Biochemist: Which surface does this minibinder cover on LSm3, the U6 snRNA-associated Sm-like protein?

The target sequence is MVDNVDPQQTTNTIEEPLDLFRLSLDEQIYVKMRNDRELRGRLHAYDQHLNIILGNVEETIYKSTKRNIPMLFVQGDGVVLVALH

The 93-residue starting binder is SVSIEDFIFVPVVLSNGEVIPFFVKKELADEAVKEIIREYPDAVGLRMYEFEDPKKIKPLEVSINPKTGKEVEYSEEEQIEFLKELLERKRQQ

Co-folded model of the target and the binder:
């Protein structure tokens, strides 16, 4: 019997940073992209490469120009910072 | 391509006890930490963690008091307990 019990369930290691993304599904998050694009939107989906789908997005460009986007695909390559409020 | 291992995990503790989890690109970590400190002047603690593999996290040796900019030392046990409490709070939302 080989049970692939995940050692990440031990008290000595924490696998939970990706769990923070999972637990933030359908919540408002903040994403800063290159070129001073700031995004606030509801987290619909993500993957381990930080490709992210956001809904009801407020995009702020250069801290001044604002627009609203119903659904936005965020490519992980361009992500500088994510805040999971 | 990018992966979560290209980021550091930076939970920021605010004066009211709230913790904001930040994920910051490693190559820009110094600049991002400075920006976080500017944007959150009521921050009272800032910790930094890196990923060792896709599912494992370990503390960096540097944590910062954002009020002074000086390094704060936490034991590995304190850092892991902090992470467990953070995740438990999030699961209870």
């Amino acid at each position: 019997m080989v049970d692939n019990v995940d050692p990440q369930q031990t008290t000595n290691t924490i696998e939970e940073p990706l769990d923070l993304f999972r637990l933030s599904l359908d919540e408002q998050i903040y994403v800063k992209m290159r070129n001073d694009r700031e995004l606030r939107g509801r987290l619909h989906a993500y993957d381990q490469h930080l490709n992210i789908i956001l809904g009801n997005v407020e995009e702020t460009i250069y801290k001044s120009t604002k627009r609203n986007i119903p659904m936005l695909f965020v490519q992980g390559d361009g992500v500088v910072l994510v805040a999971l409020h | 391509s990018v992966s979560i291992e290209d980021f550091i995990f930076v939970p920021v503790v605010l004066s009211n006890g709230e913790v904001i989890p930040f994920f910051v690109k490693k190559e820009l970590a110094d600049e991002a930490v400075k920006e976080i400190i500017r944007e959150y002047p009521d921050a009272v603690g800032l910790r930094m963690y890196e990923f060792e593999d896709p599912k494992k996290i370990k503390p960096l040796e540097v944590s910062i008091n954002p009020k002074t900019g000086k390094e704060v030392e936490y034991s590995e046990e304190e850092q892991i307990e902090f992470l467990k409490e953070l995740l438990e709070r999030k699961r209870q939302q």

Structural biologist: It lies along the target's last strand, Val80 to Leu84, and reaches the helix around Leu20, the loop before that helix, and the turn leading to Leu50. All structures and binding outcomes here are computed predictions, not measurements.

Biochemist: The first step is Ile80→Glu, in the binder's second helix, where isoleucine rests against target Asn12 and Ile14. I need something at least as good as the start. Does it clear that bar?

Structural biologist: Yes, it is predicted to surpass it, and becomes the baseline, our best design so far. Glutamate only grazes target Thr11 and Asn12, while binder Lys90 gains a hydrogen bond to the target's Leu84 backbone. A polar residue may suit this rim, but the contacts offer no clear explanation.

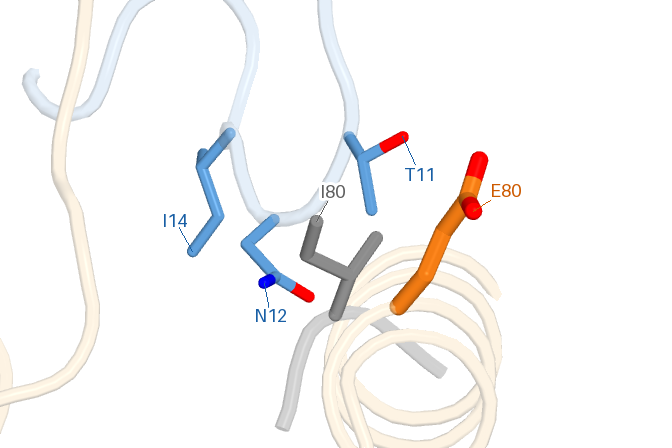
Ile80→Glu beside target Thr11, Asn12 and Ile14, with the old side chain gray, the new one orange and target residues blue. Each close-up shows one of several predicted models, with close polar atoms joined by dashes; the discussion ignores those that don't recur across predictions.

Biochemist: In the same helix, Leu87 packs against target Leu20. Is Leu87→Ile an improvement?

Structural biologist: No, predicted binding is neither better nor worse, so the baseline stays. Isoleucine keeps Leu20 and adds target Ile14, while binder Lys90 loses target Leu23. These similar hydrophobic side chains seem interchangeable here.

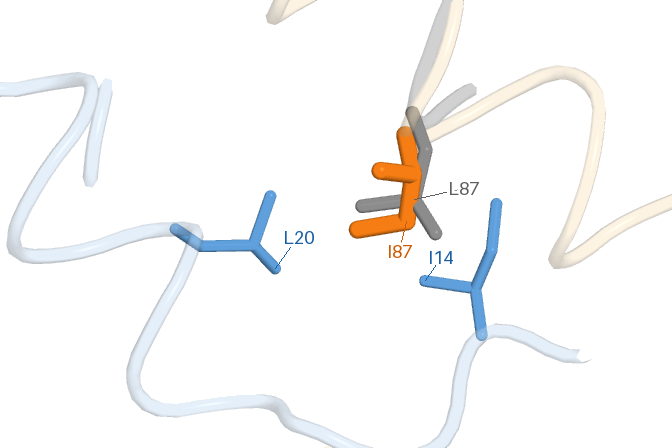
Leu87→Ile with target Ile14 and Leu20.

Biochemist: Now take Val2→Ser, Pro59→Gln and Glu76→Pro together. Binder Val2 touches target Gly76 and Asp77 and hydrogen-bonds to His49 through its backbone; the other two brush target Asn12. Would this bind less well?

Structural biologist: No, about as well in the prediction, and it is not kept. Ser2 adds hydrogen bonds with target His49 and Asp77, while Gln59 and Pro76 make no lasting contact. The new bonds may merely replace bonds to water.

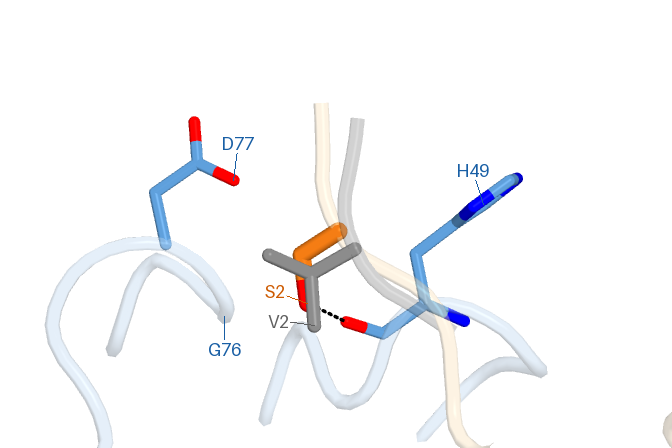
Val2→Ser with target His49, Gly76 and Asp77.

Biochemist: Binder Lys55, in a loop, skims the target from Ile14 to Pro17. Is binding enhanced by Lys55→Asn?

Structural biologist: No, it is computed to be essentially unaltered, and lysine stays. Asparagine settles against target Glu16. Lysine's light contact probably contributes little that needs replacing.

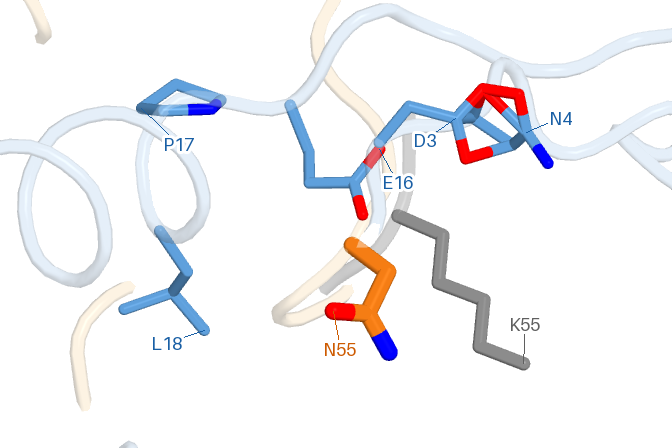
Lys55→Asn near target Glu16, Pro17 and Leu18.

Biochemist: Phe7, on the binder's first strand, sits against target Leu50 and Val79. Does Phe7→Tyr at least match the baseline?

Structural biologist: No, the prediction falls short, so it is dropped. The ring keeps both contacts, and tyrosine hydrogen-bonds to the backbone of target Gly76 and Val79. My inference is that these bonds do not repay the cost of fitting a hydroxyl into a hydrophobic site.

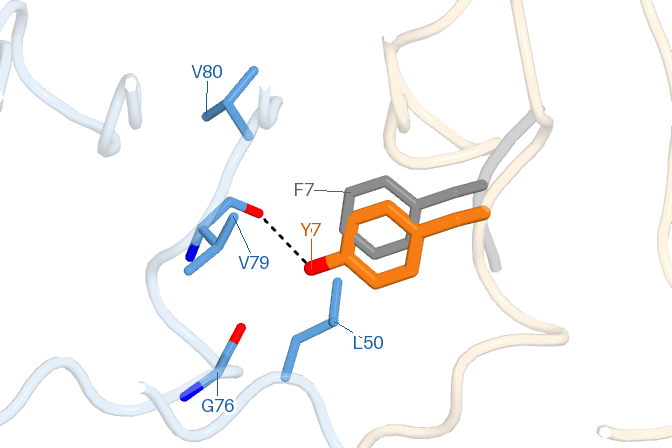
Phe7→Tyr with target Leu50, Gly76, Val79 and Val80.

Biochemist: Binder Lys90 lies on target Leu20 and Leu23 and hydrogen-bonds to the backbone of Leu84 and His85. Does Lys90→Trp improve binding?

Structural biologist: No, the modelled result is level, and we keep lysine. Tryptophan packs against those same residues without the hydrogen bonds, and binder Leu83 loses target Ile14. Added packing plausibly just offsets the losses.

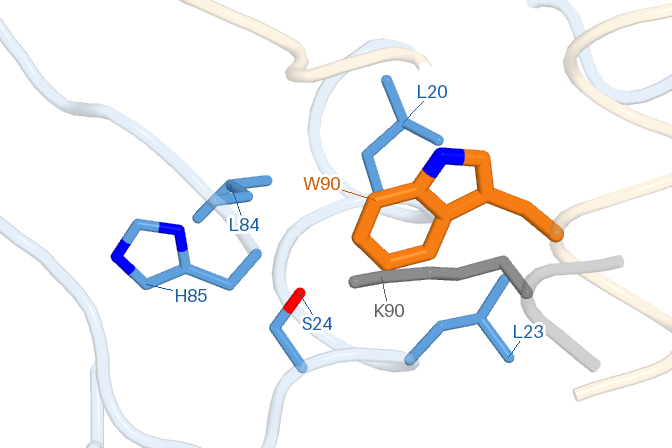
Lys90→Trp with target Leu20, Leu23, Leu84 and His85.

Biochemist: This step pairs Lys25→Leu with Leu87→Ile. Lys25, on the binder's second strand, touches target Val80 and pairs with its backbone, close to target Arg34. Leu87 still rests on target Leu20. Would the pair bind less well?

Structural biologist: No, it is expected to bind better, and both substitutions enter the baseline. Leu25 preserves the Val80 contacts without putting a positive charge beside Arg34, and Ile87 shifts to target Ile14. Since Leu87→Ile alone was neutral, relieving that repulsion is the likelier cause.

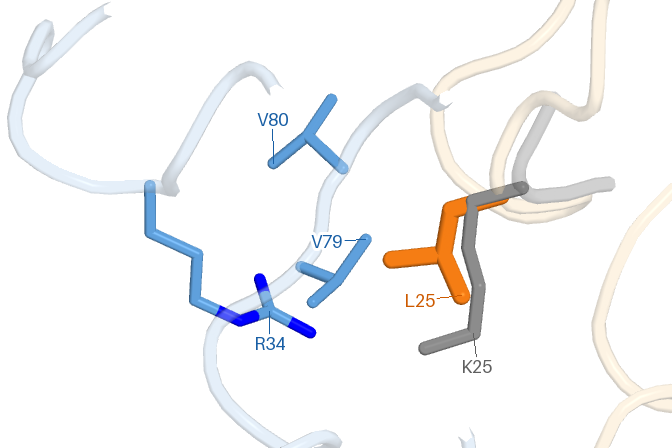
Lys25→Leu with target Arg34, Val79 and Val80.

Biochemist: What about Phe7→Met, Lys55→Glu and Leu83→Arg? Currently Phe7 contacts target Leu50 and Val79, Lys55 target Glu16, and Leu83 target Ile14. Is binding enhanced?

Structural biologist: No, predicted binding is greatly diminished, and all are discarded. Met7 loses Val79, Glu55 leaves the target, and Arg83 moves to Glu16. Binder Ile4 also loses target Leu50. Weaker packing around Leu50 and a negative charge near Glu16 could both hurt, but their effects cannot be separated.

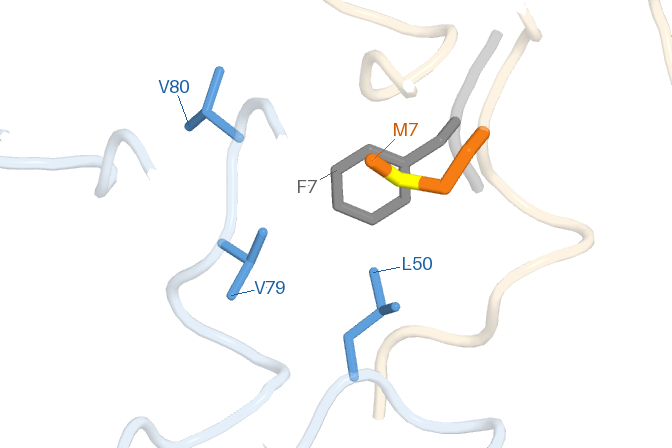
Phe7→Met with target Leu50, Val79 and Val80.

Biochemist: Val13, on the binder's first strand, has no persistent target contact. Does Val13→Thr hold the baseline's level?

Structural biologist: Yes, it matches it in the prediction, without replacing it. Threonine also stays clear of the target, and its valine-like shape probably preserves the strand.

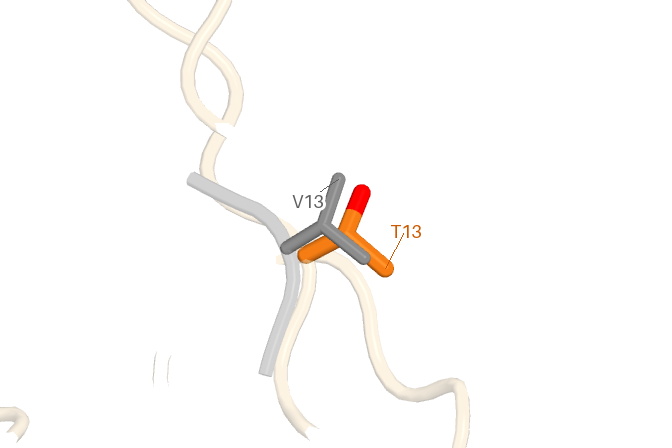
Val13→Thr, with no target residue close enough to be drawn.

Biochemist: Consider Ser3→Glu with Phe7→Gln. Binder Ser3 lightly touches target Gln48 and His49, and Phe7 covers target Leu50 and Val79. Is that an improvement?

Structural biologist: No, it is a large predicted regression, and we leave it behind. Glu3 hydrogen-bonds to His49, but Gln7 loses Val79, and binder Val24 and Ile36 both lose target Leu81. I suspect the polar glutamine fills the ring's place poorly, though it is not tested alone.

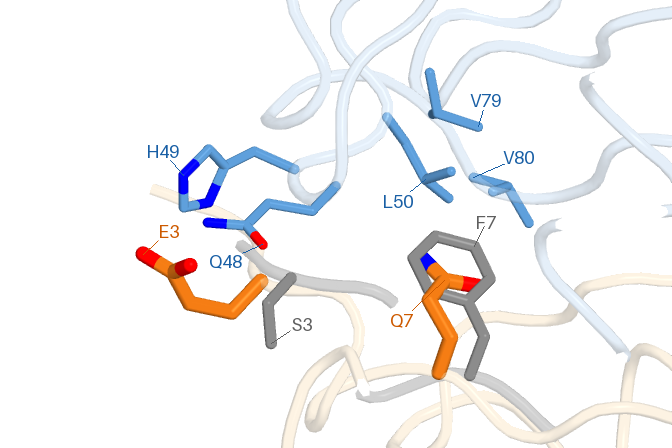
Phe7→Gln and Ser3→Glu with target Gln48, His49, Leu50 and Val79.

Biochemist: Ile4, in the binder's opening loop, packs against target Leu50 and makes a backbone hydrogen bond with Gln48. Would Ile4→Lys bind less well?

Structural biologist: Yes, far less well by prediction, so isoleucine stays. Lysine keeps the backbone bond, touches target Leu18 and forms a salt bridge with Glu16, but abandons Leu50. An exposed salt bridge is apparently poor compensation for that hydrophobic packing.

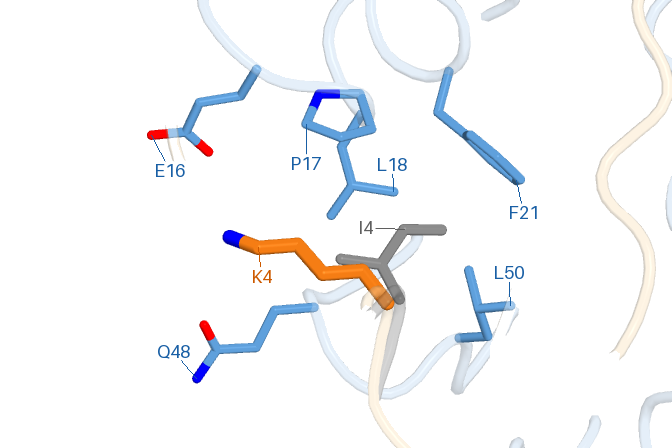
Ile4→Lys with target Glu16, Leu18, Gln48 and Leu50.

Biochemist: Then there is Val2→Phe with Glu27→Arg. Binder Val2 contacts target His49 and Asp77, and binder Glu27, in a loop, forms a salt bridge with target Arg34. Is binding enhanced?

Structural biologist: No, it is modelled as diminished, and neither is kept. Phe2 makes the same contacts as valine, whereas Arg27 turns attraction to Arg34 into repulsion. That is the likelier culprit and fits the result at position 25, although the phenylalanine could contribute.

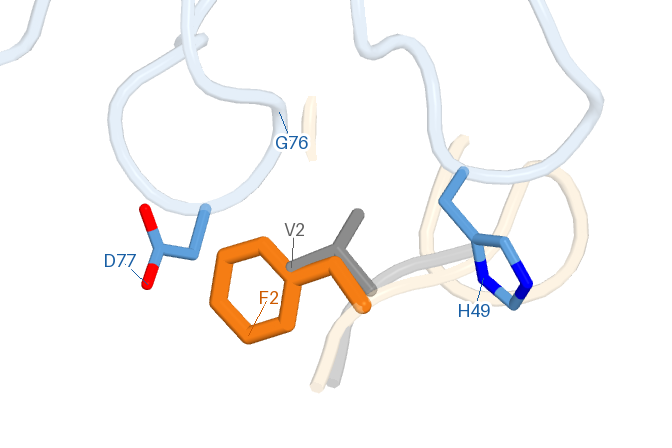
Val2→Phe with target His49, Gly76 and Asp77.

Biochemist: This step combines Phe22→Arg, Leu83→Phe and Ile87→Val. Phe22, on the binder's second strand, covers target Leu81 and Ala83; the two helix residues touch target Ile14. Does it reach the baseline?

Structural biologist: No, it is predicted to fall far short, and is set aside. Arg22 still lies on Leu81 and Ala83, Phe83 moves to target Glu15, and Val87 to target Leu20. Binder Ile36 also loses Leu81. A charge on that hydrophobic strand may be costly, but the helix substitutions could share the blame.

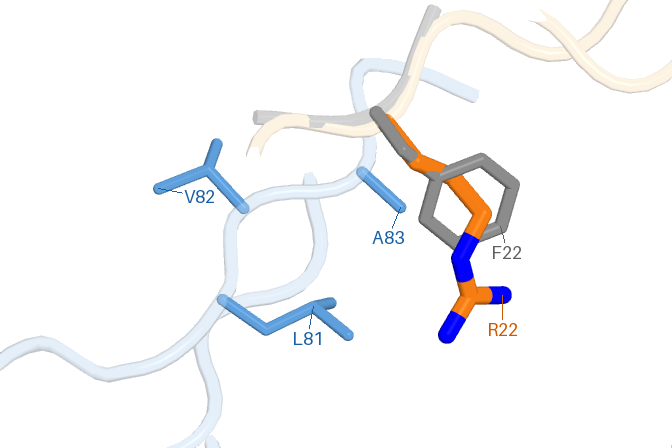
Phe22→Arg with target Leu81, Val82 and Ala83.

Biochemist: How about Tyr40→Leu, Ile57→Val and Ile87→Met? Binder Tyr40, in a loop, grazes target His85. Ile57, on the fourth strand, brushes target Ile14 and Glu15, and Ile87 packs against Ile14. Is this an improvement?

Structural biologist: Yes, a predicted improvement, and all three join the baseline. Leu40 makes no lasting contact, Val57 meets target Pro17, and Met87 spreads across target Glu15, Glu16, Pro17 and Leu20. Binder Phe9 replaces Phe51 against Pro17. Flexible methionine may fit this loop-to-helix junction well, but the gain belongs to the set.

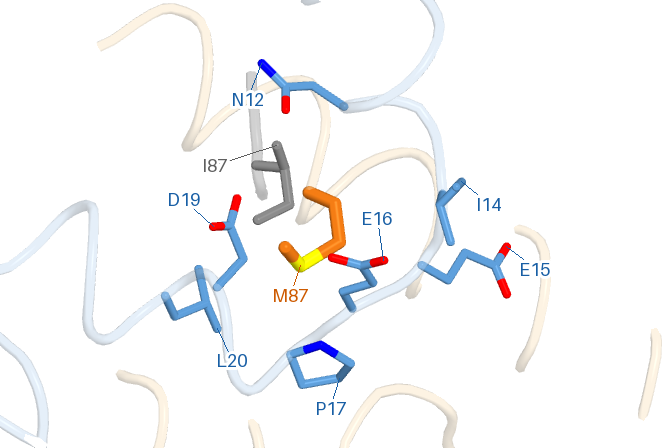
Ile87→Met with the target segment from Ile14 to Pro17, and Leu20.

Biochemist: Take Ile36→Leu and Glu39→Tyr in the binder's first helix, plus Lys56→His on its fourth strand. Ile36 rests on target Leu81, Glu39 has no stable contact, and Lys56 just reaches target Glu15. Would this bind less well?

Structural biologist: Yes, much less well in the model, so the baseline stands. Leu36 hardly reaches Leu81, Tyr39 packs against and hydrogen-bonds to target Lys63, and His56 grazes target Glu16. Looser packing on Leu81 is a plausible cause, though no substitution is isolated.

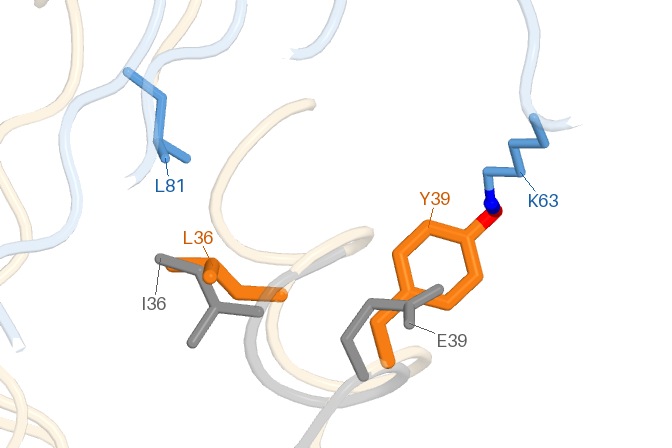
Ile36→Leu and Glu39→Tyr with target Lys63 and Leu81.

Biochemist: Binder Met87 spans target Glu15, Glu16, Pro17 and Leu20. Is binding enhanced by Met87→Asn?

Structural biologist: No, it is predicted to be sharply diminished, and methionine stays. Asparagine hydrogen-bonds to the backbone of target Thr13 and Glu15 and touches Ile14, but gives up Pro17 and Leu20. Binder Arg91 also loses its salt bridge with target Asp19. With leucine and isoleucine tolerated earlier, this position seems to need hydrophobic bulk.

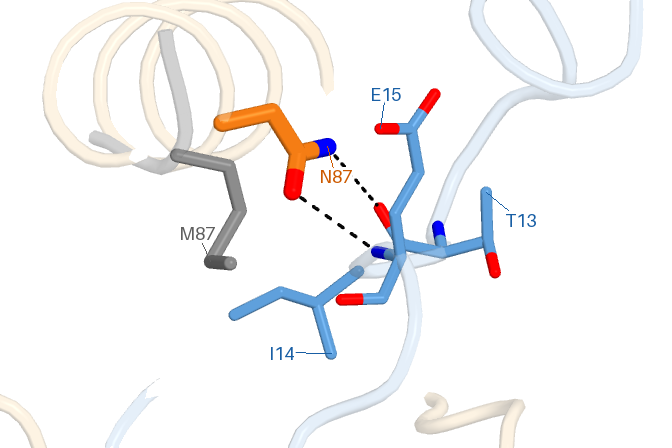
Met87→Asn with target Thr13, Ile14 and Glu15, the old binder overlaid on the new pose.

Biochemist: So which design is best overall?

Structural biologist: The one carrying Lys25→Leu, Tyr40→Leu, Ile57→Val, Ile80→Glu and Leu87→Met. It is predicted to bind far better than the start, with a confidently modelled interface.

Its sequence is SVSIEDFIFVPVVLSNGEVIPFFVLKELADEAVKEIIRELPDAVGLRMYEFEDPKKVKPLEVSINPKTGKEVEYSEEEQEEFLKELMERKRQQ

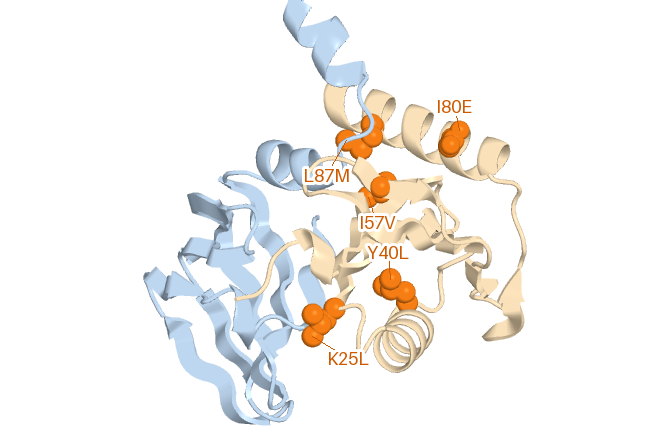
The final complex, with the target pale blue, the binder pale orange and side chains that differ from the start as orange spheres.

Biochemist: What does this target want from a binder?

Structural biologist: The predictions favor a strand paired with the backbone of target Val80, Val82 and Leu84, surrounded by hydrophobic packing. Binder Ile4 and Phe7 cover the patch around target Leu50, and substituting either alone lowers predicted binding. Position 87 favors a sizeable nonpolar side chain, with methionine reaching target Pro17 and Leu20. Binder Phe22 and Ile36 against target Leu81 look worth preserving, though that evidence comes from combined substitutions.

Near target Arg34, the predictions favor neutral leucine at binder position 25 and glutamate at 27, so avoid positive charge there. Binder positions 13, 55 and 90 tolerate some change, and 80 favors glutamate over isoleucine. Above all, avoid putting polar groups into the hydrophobic sites: at positions 4, 7 and 87, new hydrogen bonds or a salt bridge come with weaker predicted binding.